Shaping an antibody Fv against a frog cystatin

Our target is cystatin-A1-like isoform X1 from the frog Engystomops pustulosus, possibly just one domain of it.

The target sequence: MAGAHFALLFLLAVIPGHRTYEYEEPYFPYDLLGPELPGDLEIQDFCDSVKTQFLKQSKVRAKKYQVVSYKENISAGMIYYVKVWLGGIQYAHLRIYKPLPYTGLKPSLDGFQLGKRRRDPIDYIKTL

The site combines a loop rich in aromatics and prolines, from E24 to P35, with strands around I74 and R95 and the tail around K126.

We start from this Fv: VH: QVQLVQSGAEVKKPGESLKISCKGSGYSFTNYVVGWVRQKPGKGLEWVGIISFKFLVPRYSPSFQGLVTFSADKSSSTAYLQWSSLQASDTAIYYCARVLIERDRHRLDVWGQGTTVTVSS VL: QSVLTQPPSASGTPGQRVTISCSGGSSNVRIDYVNWYQQLPATAPKLLIYNNNQRPSGVSDRFSGSKSGTSASLAISGLQSVDEADYFCAAIDDNAPTYLFGGGTKLTVL

Structure prediction before any mutation:
Amino acid sequence: MAGAHFALLFLLAVIPGHRTYEYEEPYFPYDLLGPELPGDLEIQDFCDSVKTQFLKQSKVRAKKYQVVSYKENISAGMIYYVKVWLGGIQYAHLRIYKPLPYTGLKPSLDGFQLGKRRRDPIDYIKTL
Amino acid sequence: QVQLVQSGAEVKKPGESLKISCKGSGYSFTNYVVGWVRQKPGKGLEWVGIISFKFLVPRYSPSFQGLVTFSADKSSSTAYLQWSSLQASDTAIYYCARVLIERDRHRLDVWGQGTTVTVSS
Amino acid sequence: QSVLTQPPSASGTPGQRVTISCSGGSSNVRIDYVNWYQQLPATAPKLLIYNNNQRPSGVSDRFSGSKSGTSASLAISGLQSVDEADYFCAAIDDNAPTYLFGGGTKLTVL
Repeated sequence: MAGAHFALLFLLAVIPGHRTYEYEEPYFPYDLLGPELPGDLEIQDFCDSVKTQFLKQSKVRAKKYQVVSYKENISAGMIYYVKVWLGGIQYAHLRIYKPLPYTGLKPSLDGFQLGKRRRDPIDYIKTL
Repeated sequence: QVQLVQSGAEVKKPGESLKISCKGSGYSFTNYVVGWVRQKPGKGLEWVGIISFKFLVPRYSPSFQGLVTFSADKSSSTAYLQWSSLQASDTAIYYCARVLIERDRHRLDVWGQGTTVTVSS
Repeated sequence: QSVLTQPPSASGTPGQRVTISCSGGSSNVRIDYVNWYQQLPATAPKLLIYNNNQRPSGVSDRFSGSKSGTSASLAISGLQSVDEADYFCAAIDDNAPTYLFGGGTKLTVL
């Protein structure tokens, strides 16, 4: 729910016949993202472990690579959706799969979105 | 061994409220996800939606949005499906199932026995 | 296509191989994984095949799944009377978006 959009729709609610419900974007059944959390050293470490793969696949020239914030989604293991600052006004959102610890498997990069800004919300990223 | 045990059969009248339960056991839960499936008499399976125990985020099938509410209680490992005002067309068996999610893949690998809901005057 | 189409019925004799089709579209079966569920009479469904062709532990290797294009298929070899059940395919539809079940196929063993 975006407060600004809701506030705008509330102003239009005085128009006769206008519905007051919010239009909800469709969600994949497994888009179960938790709240946005501030970045920490553990998440930075996961992001560092996929940095080479990210730079190869995205072809960005990043001056920075700093975790800002993240959301979690449920999987066998965990999926992290991480907002990474690349320097200047450039951000990317990375989807990182972390298998369960007892498997011994390393984190892997599932996908990413480029061209993000600091205040762009972290949304579900589908792997194609 | 993972088991899902659902609350017993219900006979209700139109307009009454109802909350049915699905209790999980044999599984330590931080990533526990429960799906709900409806089966009307003599008909096939219909996806109702899903809820996570970790974040308590519900996602409803478009055809069920606004008709039911999901909730969950982490401490008892119990998920709930509820209606504020039942209708005769809600008569069905309601199954809960554990949803295993692996990235963008999922499956309903353990099912409850079903709760029969009958709504008639 | 927001519908997974299955034949309403199928039949075979003991020992035969039977296939059950599941026809979808470009927004579901073509791009997403297909699961199959078995529902024996008066029982809860059970996972039979997942991720197109994987069998859960405890499911007989007489059951197999495949997918090509917008169609998926469940095959049952060495048909037995205990295979008499309803069979449902399922997949995510990316456009809805939602999880879809096929209409189901009632398998009769003659």

Heavy and light chain residues carry H: and L:, target residues have no prefix, and numbering runs sequentially along each chain. The structures are models, and every binding effect is predicted from them rather than measured. Each design modifies the best so far, the incumbent.

We begin with H:I50E+H:R59Y+H:R103M+L:I92R. H:I50 rests on P29 and L32, L:I92 on Y30, and the arginines form salt bridges, H:R59 with D31 and H:R103 with D110. As a result, predicted affinity falls sharply, and no reliable pose emerges. Putting charges into hydrophobic contacts while removing salt bridges probably costs twice over.

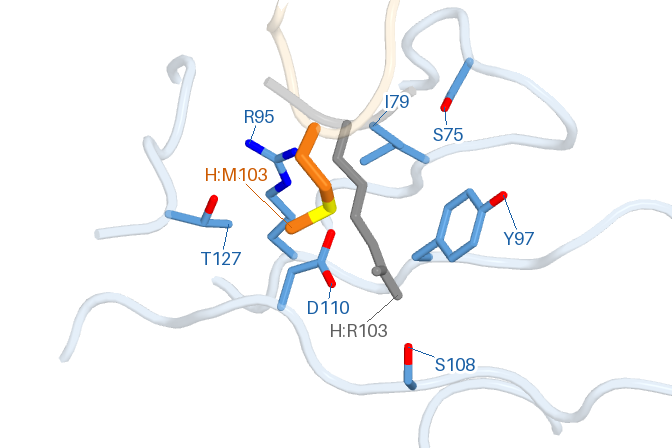
H:R103M near Y97 and D110, with the old side chain gray, the new one orange and target residues blue. Dashes in these pictures mark polar contacts in a single prediction; only those that persist from model to model count as bonds in the text.

Next comes H:R59N+H:V99I+H:I101F+L:Y99K. H:R59 holds D31, H:V99 has no stable contact, and L:Y99 grazes P29. H:I101 leans on Y30 while its backbone hydrogen-bonds to S75 and A76. With these in place, the binder is predicted to underperform the incumbent badly. Its placement is uncertain, but asparagine cannot replace arginine's charge, and phenylalanine may crowd the backbone pairing.

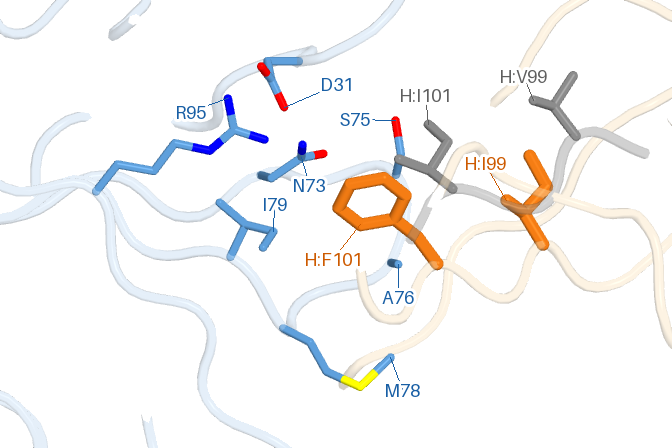
H:I101F and H:V99I, with S75, A76 and M78.

Now take H:S52N+H:R59N. H:S52 brushes L32 and I74, while H:R59 lies against Y27 and binds both the side chain and backbone of D31. This binder is expected to engage far less tightly than the incumbent, with no dependable pose. Losing the grip on D31 is a plausible cause, though a larger residue at H:52 could contribute.

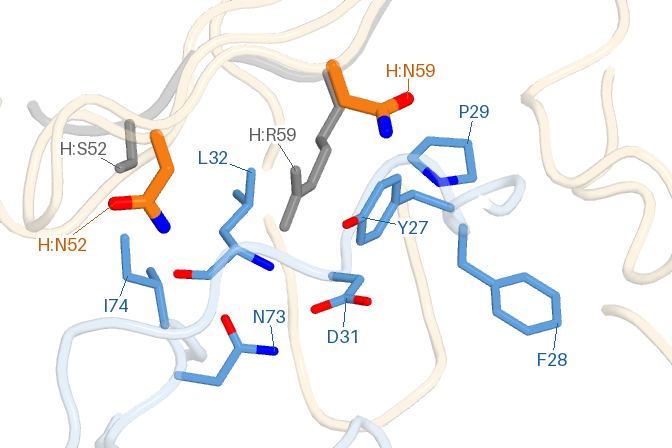
H:R59N and H:S52N, with Y27, D31 and L32.

H:I101L+H:E102D makes two conservative changes in CDR-H3, where H:I101 meets Y30, S75 and A76, and H:E102 skims the latter two. Predicted affinity drops. Leucine keeps Y30 and A76 but loses the hydrogen bond to S75, and the H:R59 salt bridge disappears too. Isoleucine's branching near the backbone may help set the loop's shape.

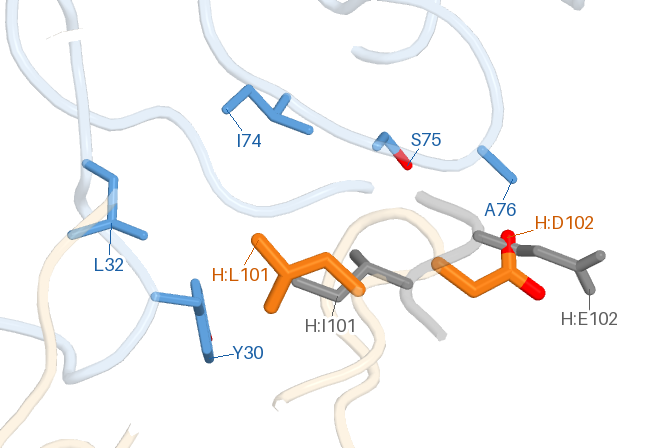
H:I101L and H:E102D, with Y30, S75 and A76.

Consider H:V33P+L:P97F. H:V33, in CDR-H1, touches L32 and I74, and L:P97, in CDR-L3, lies along P26, Y27 and F28. With both in place, the modelled binder outperforms the incumbent and replaces it. The new proline keeps only L32, while phenylalanine keeps all its predecessor's partners. Elsewhere, H:W47 reaches P29 and the H:R103 backbone bonds to Y124. A larger ring plausibly suits this aromatic stretch, though either change could be responsible.

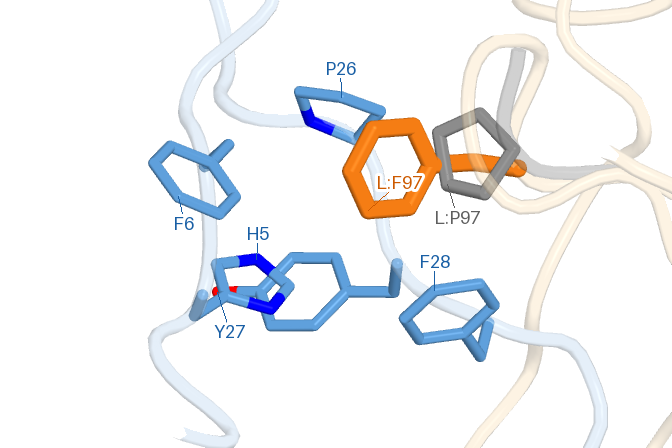
L:P97F beside P26, Y27 and F28.

We turn to H:F55G+H:R103H. H:F55, in CDR-H2, covers G34, P35 and E72, and H:R103 lies on Y97 and pairs with D110. The binder bearing these is predicted to hold much less tightly than the incumbent. No convincing pose forms, perhaps because glycine gives up the ring's packing and histidine lacks arginine's reach.

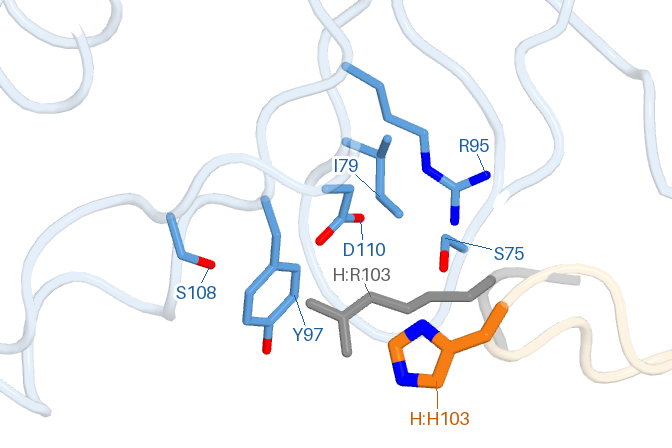
H:R103H near R95, Y97 and D110.

In H:F55Y+H:R59Y+L:D94G+L:T98V, the old residues contact P35, D31, K126 and, faintly, P29, respectively. As a result of these changes, much computed affinity is lost, along with any clear pose. Tyrosine preserves the ring at H:55, so I suspect the removal of the salt bridges to D31 and K126.

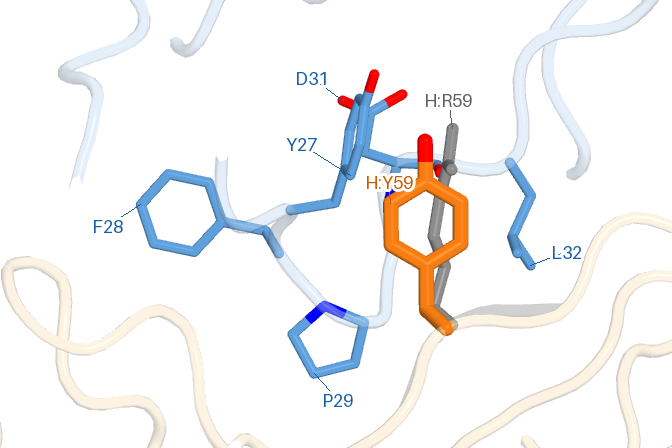
H:R59Y beside Y27, D31 and L32.

H:I101Y+H:R103F alters the residues lying on Y30 and Y97, whose backbones bond to A76 and S75. With these rings in place, the binder falls far short of the incumbent in prediction and has no settled position. Aromatic neighbors apparently aren't enough, and bulky rings may disturb the backbone's approach.

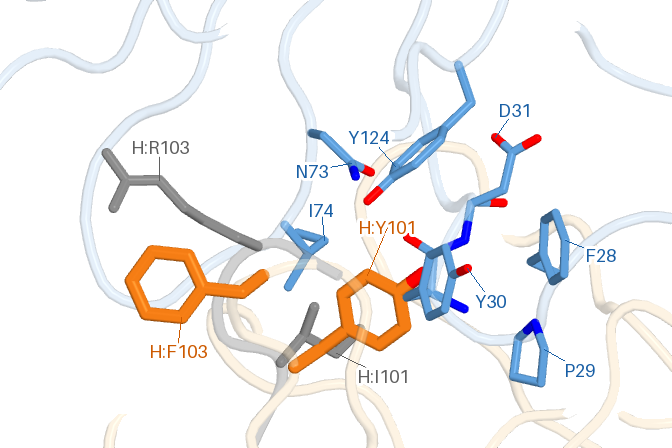
H:R103F and H:I101Y, with Y30, I74 and Y124.

Then we have H:S28N+H:H106I. H:S28 makes no lasting contact, and H:H106, in CDR-H3, sits against P29. This binder is predicted to engage more tightly than the incumbent, so both changes carry forward. Isoleucine packs against Y30 instead, while H:R59 adds L32 and H:D104 settles against Y124. The asparagine makes no steady contact, so hydrophobic packing at H:106 is the likelier, though unproven, explanation.

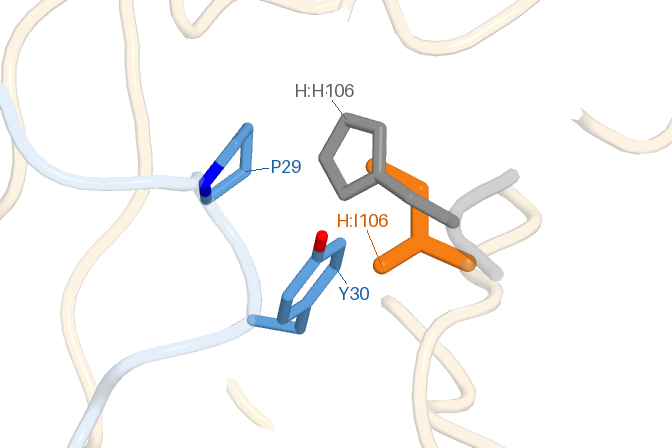
H:H106I beside P29 and Y30.

H:K54P+H:F55I+H:R59Y+H:R103P replaces residues that contact I74, P35, D31 and Y97, respectively. Predicted affinity falls steeply, and the model cannot place the binder with confidence. Proline restricts the backbone and cannot donate a hydrogen bond, which may upset both loops just as the salt bridges to D31 and D110 go.

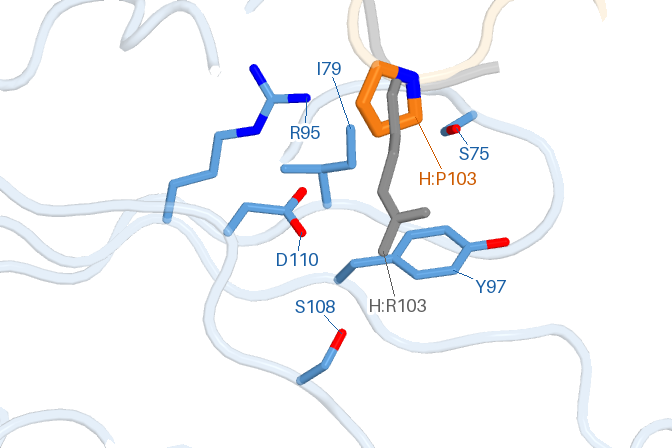
H:R103P near S75, Y97 and D110.

Next is H:K54F+H:E102D+H:R105G+L:F97P. H:K54 lies on I74, H:E102 grazes S75 and A76, H:R105 brushes Y30, and L:F97 covers P26 through F28. With these changes, the binder is predicted to trail the incumbent widely, without a trustworthy pose. Proline at L:97 was compatible with the starting pose, so a glycine loosening CDR-H3 or a ring crowding I74 may matter more.

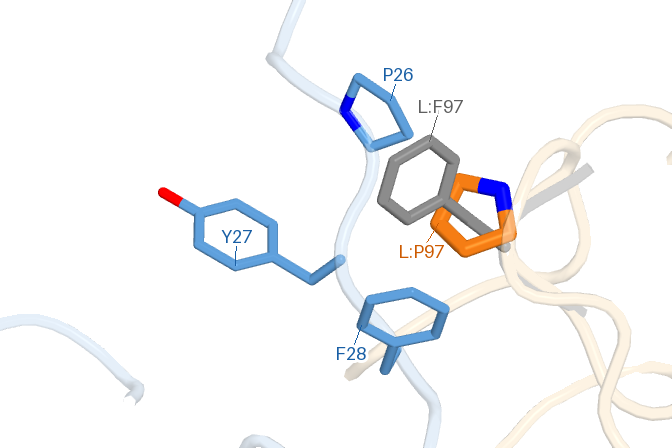
L:F97P beside P26, Y27 and F28.

In H:I101L+H:E102R+H:R105L+L:Y99F, H:I101 is the residue against Y30 and A76, while the others lightly touch S75, Y30 and P29, respectively. The binder bearing them is expected to engage far more weakly than the incumbent, and its pose is unresolved. Leucine has already appeared in a setback, and rearranging charges might further reshape the loop.

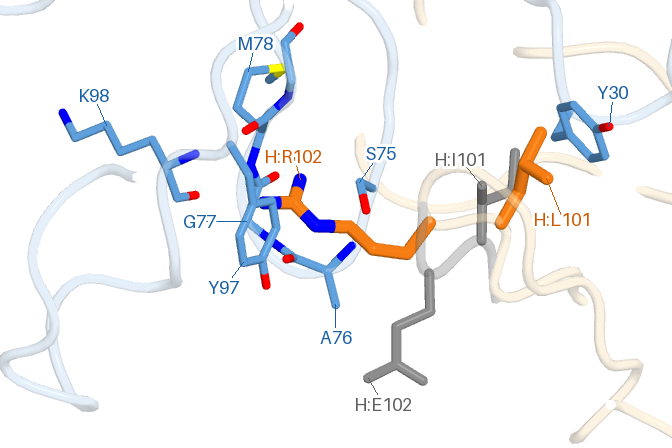
H:I101L and H:E102R, with Y30, S75 and A76.

H:R105P+L:F97A changes a marginal contact with Y30 and the ring along P26 through F28. As a result, computed affinity drops heavily, leaving no credible pose. Alanine offers less surface, and proline may distort the backbone beside H:D104, which binds R95.

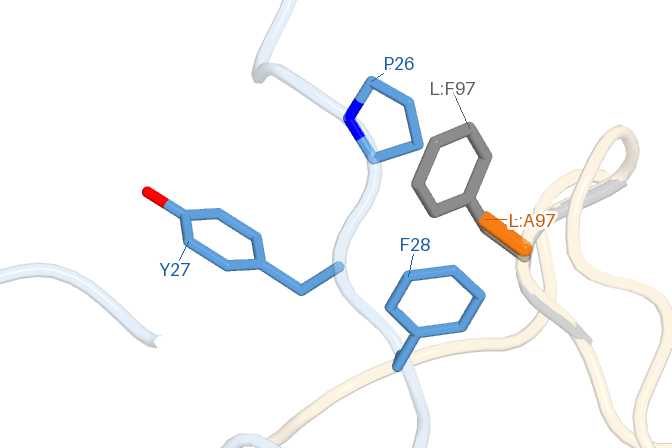
L:F97A beside P26, Y27 and F28.

Now consider H:N31D+H:E102D+L:V29I+L:D32E. H:N31 grazes I74, H:E102 skims S75 and A76, L:V29 has no steady partner, and L:D32, in CDR-L1, pairs with K126. With these in place, the binder outperforms the incumbent in prediction and takes over. The new residues keep the same contacts, which leaves the gain largely unexplained. H:R103 loses its D110 salt bridge but also its closeness to the positive R95, perhaps a fair trade. Aspartate at H:102 is evidently tolerable here, which points toward leucine in the earlier H:I101L+H:E102D.

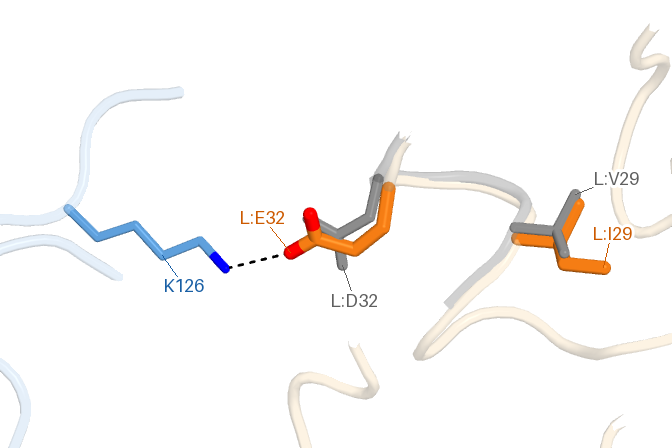
L:D32E and L:V29I, with K126.

L:I92S+L:F97A concerns CDR-L3, where L:I92 covers F28 through Y30 and L:F97 covers P26 through F28. This binder is predicted to engage less tightly than the incumbent. Serine only brushes Y30 and alanine loses Y27, although H:I106 picks up P29. Smaller side chains probably leave the aromatic loop poorly covered. Since a pose survives with this alanine, H:R105P looks the likelier cause of the earlier collapse.

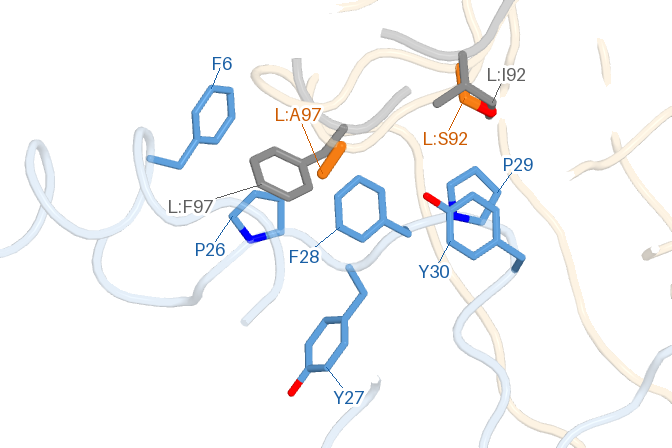
L:F97A and L:I92S along P26 through Y30.

Take H:S52G+H:R103K+H:D104E+H:I106V. H:S52 grazes L32 and I74, H:R103 lies on I79 and Y97, and H:I106 on Y30. H:D104 pairs with R95 and hydrogen-bonds to Y124 and T127. Predicted affinity is greatly reduced, and no firm pose remains. Every charge is preserved, suggesting that side-chain length and shape matter too.

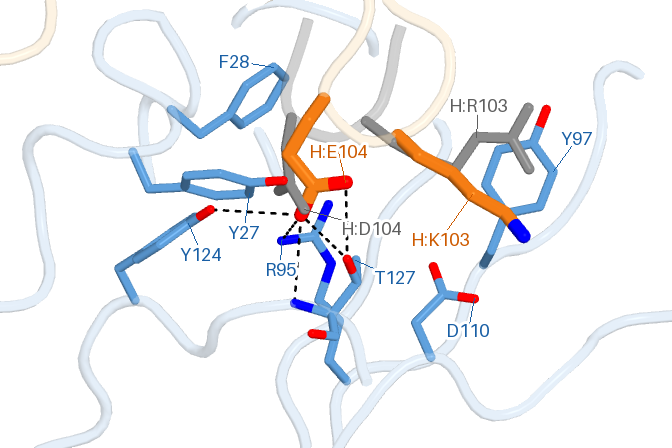
H:D104E and H:R103K, with R95, Y97, Y124 and T127.

H:T30K+H:I101L+H:D104P+L:F97L alters a slight contact with I74, the packing on Y30, the network around R95 and the ring against Y27, respectively. With these in place, the binder is predicted to underperform the incumbent severely and cannot be reliably positioned. Proline has no carboxylate for R95, Y124 or T127, a likely contributor.

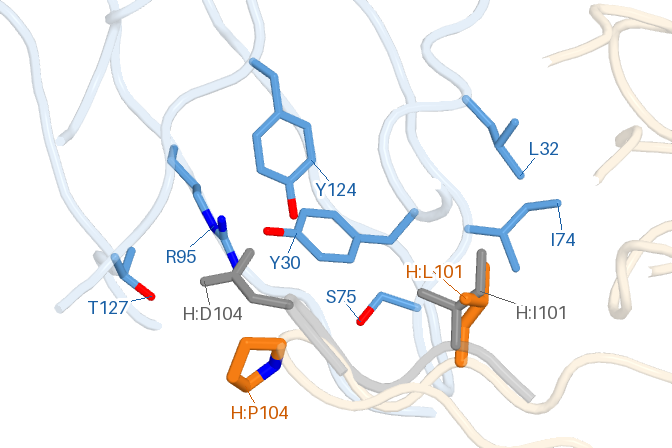
H:D104P and H:I101L, with Y30, R95, Y124 and T127.

The best design overall combines H:S28N+H:N31D+H:V33P+H:E102D+H:H106I with L:V29I+L:D32E+L:P97F. Its predicted binding is far better than the start's, with a confidently modelled interface.

Its sequence: VH: QVQLVQSGAEVKKPGESLKISCKGSGYNFTDYPVGWVRQKPGKGLEWVGIISFKFLVPRYSPSFQGLVTFSADKSSSTAYLQWSSLQASDTAIYYCARVLIDRDRIRLDVWGQGTTVTVSS VL: QSVLTQPPSASGTPGQRVTISCSGGSSNIRIEYVNWYQQLPATAPKLLIYNNNQRPSGVSDRFSGSKSGTSASLAISGLQSVDEADYFCAAIDDNAFTYLFGGGTKLTVL

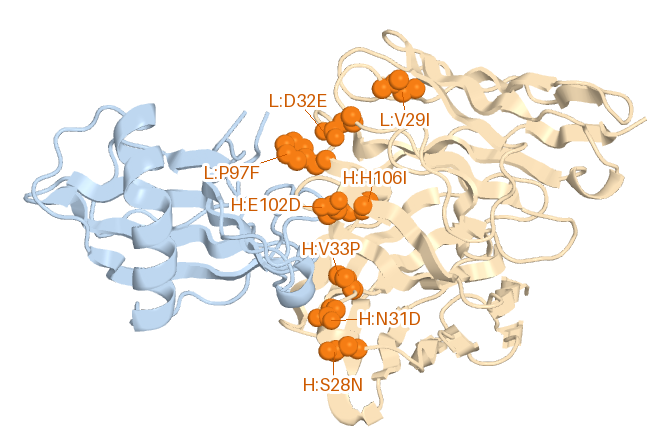
The final complex, with the target pale blue, the binder pale orange and side chains that differ from the start as orange spheres.

So what does this target want? Remembering that no change was tested alone, the predictions favor hydrophobic cover for the loop from P26 to P35: phenylalanine at L:97 and H:55, and isoleucine at L:92, H:50, H:101 and H:106. Around that, they favor arginine at H:59 for D31, arginine at H:103 lying on I79 and Y97, aspartate at H:104 for R95, Y124 and T127, and acidic side chains at L:32 and L:94 for K126.

They argue against replacing H:R59, H:I101, H:R103 or H:D104, shrinking the CDR-L3 contacts, or putting proline or glycine into the tip of CDR-H3. The predicted gains come from leaving those anchors intact and adjusting their surroundings.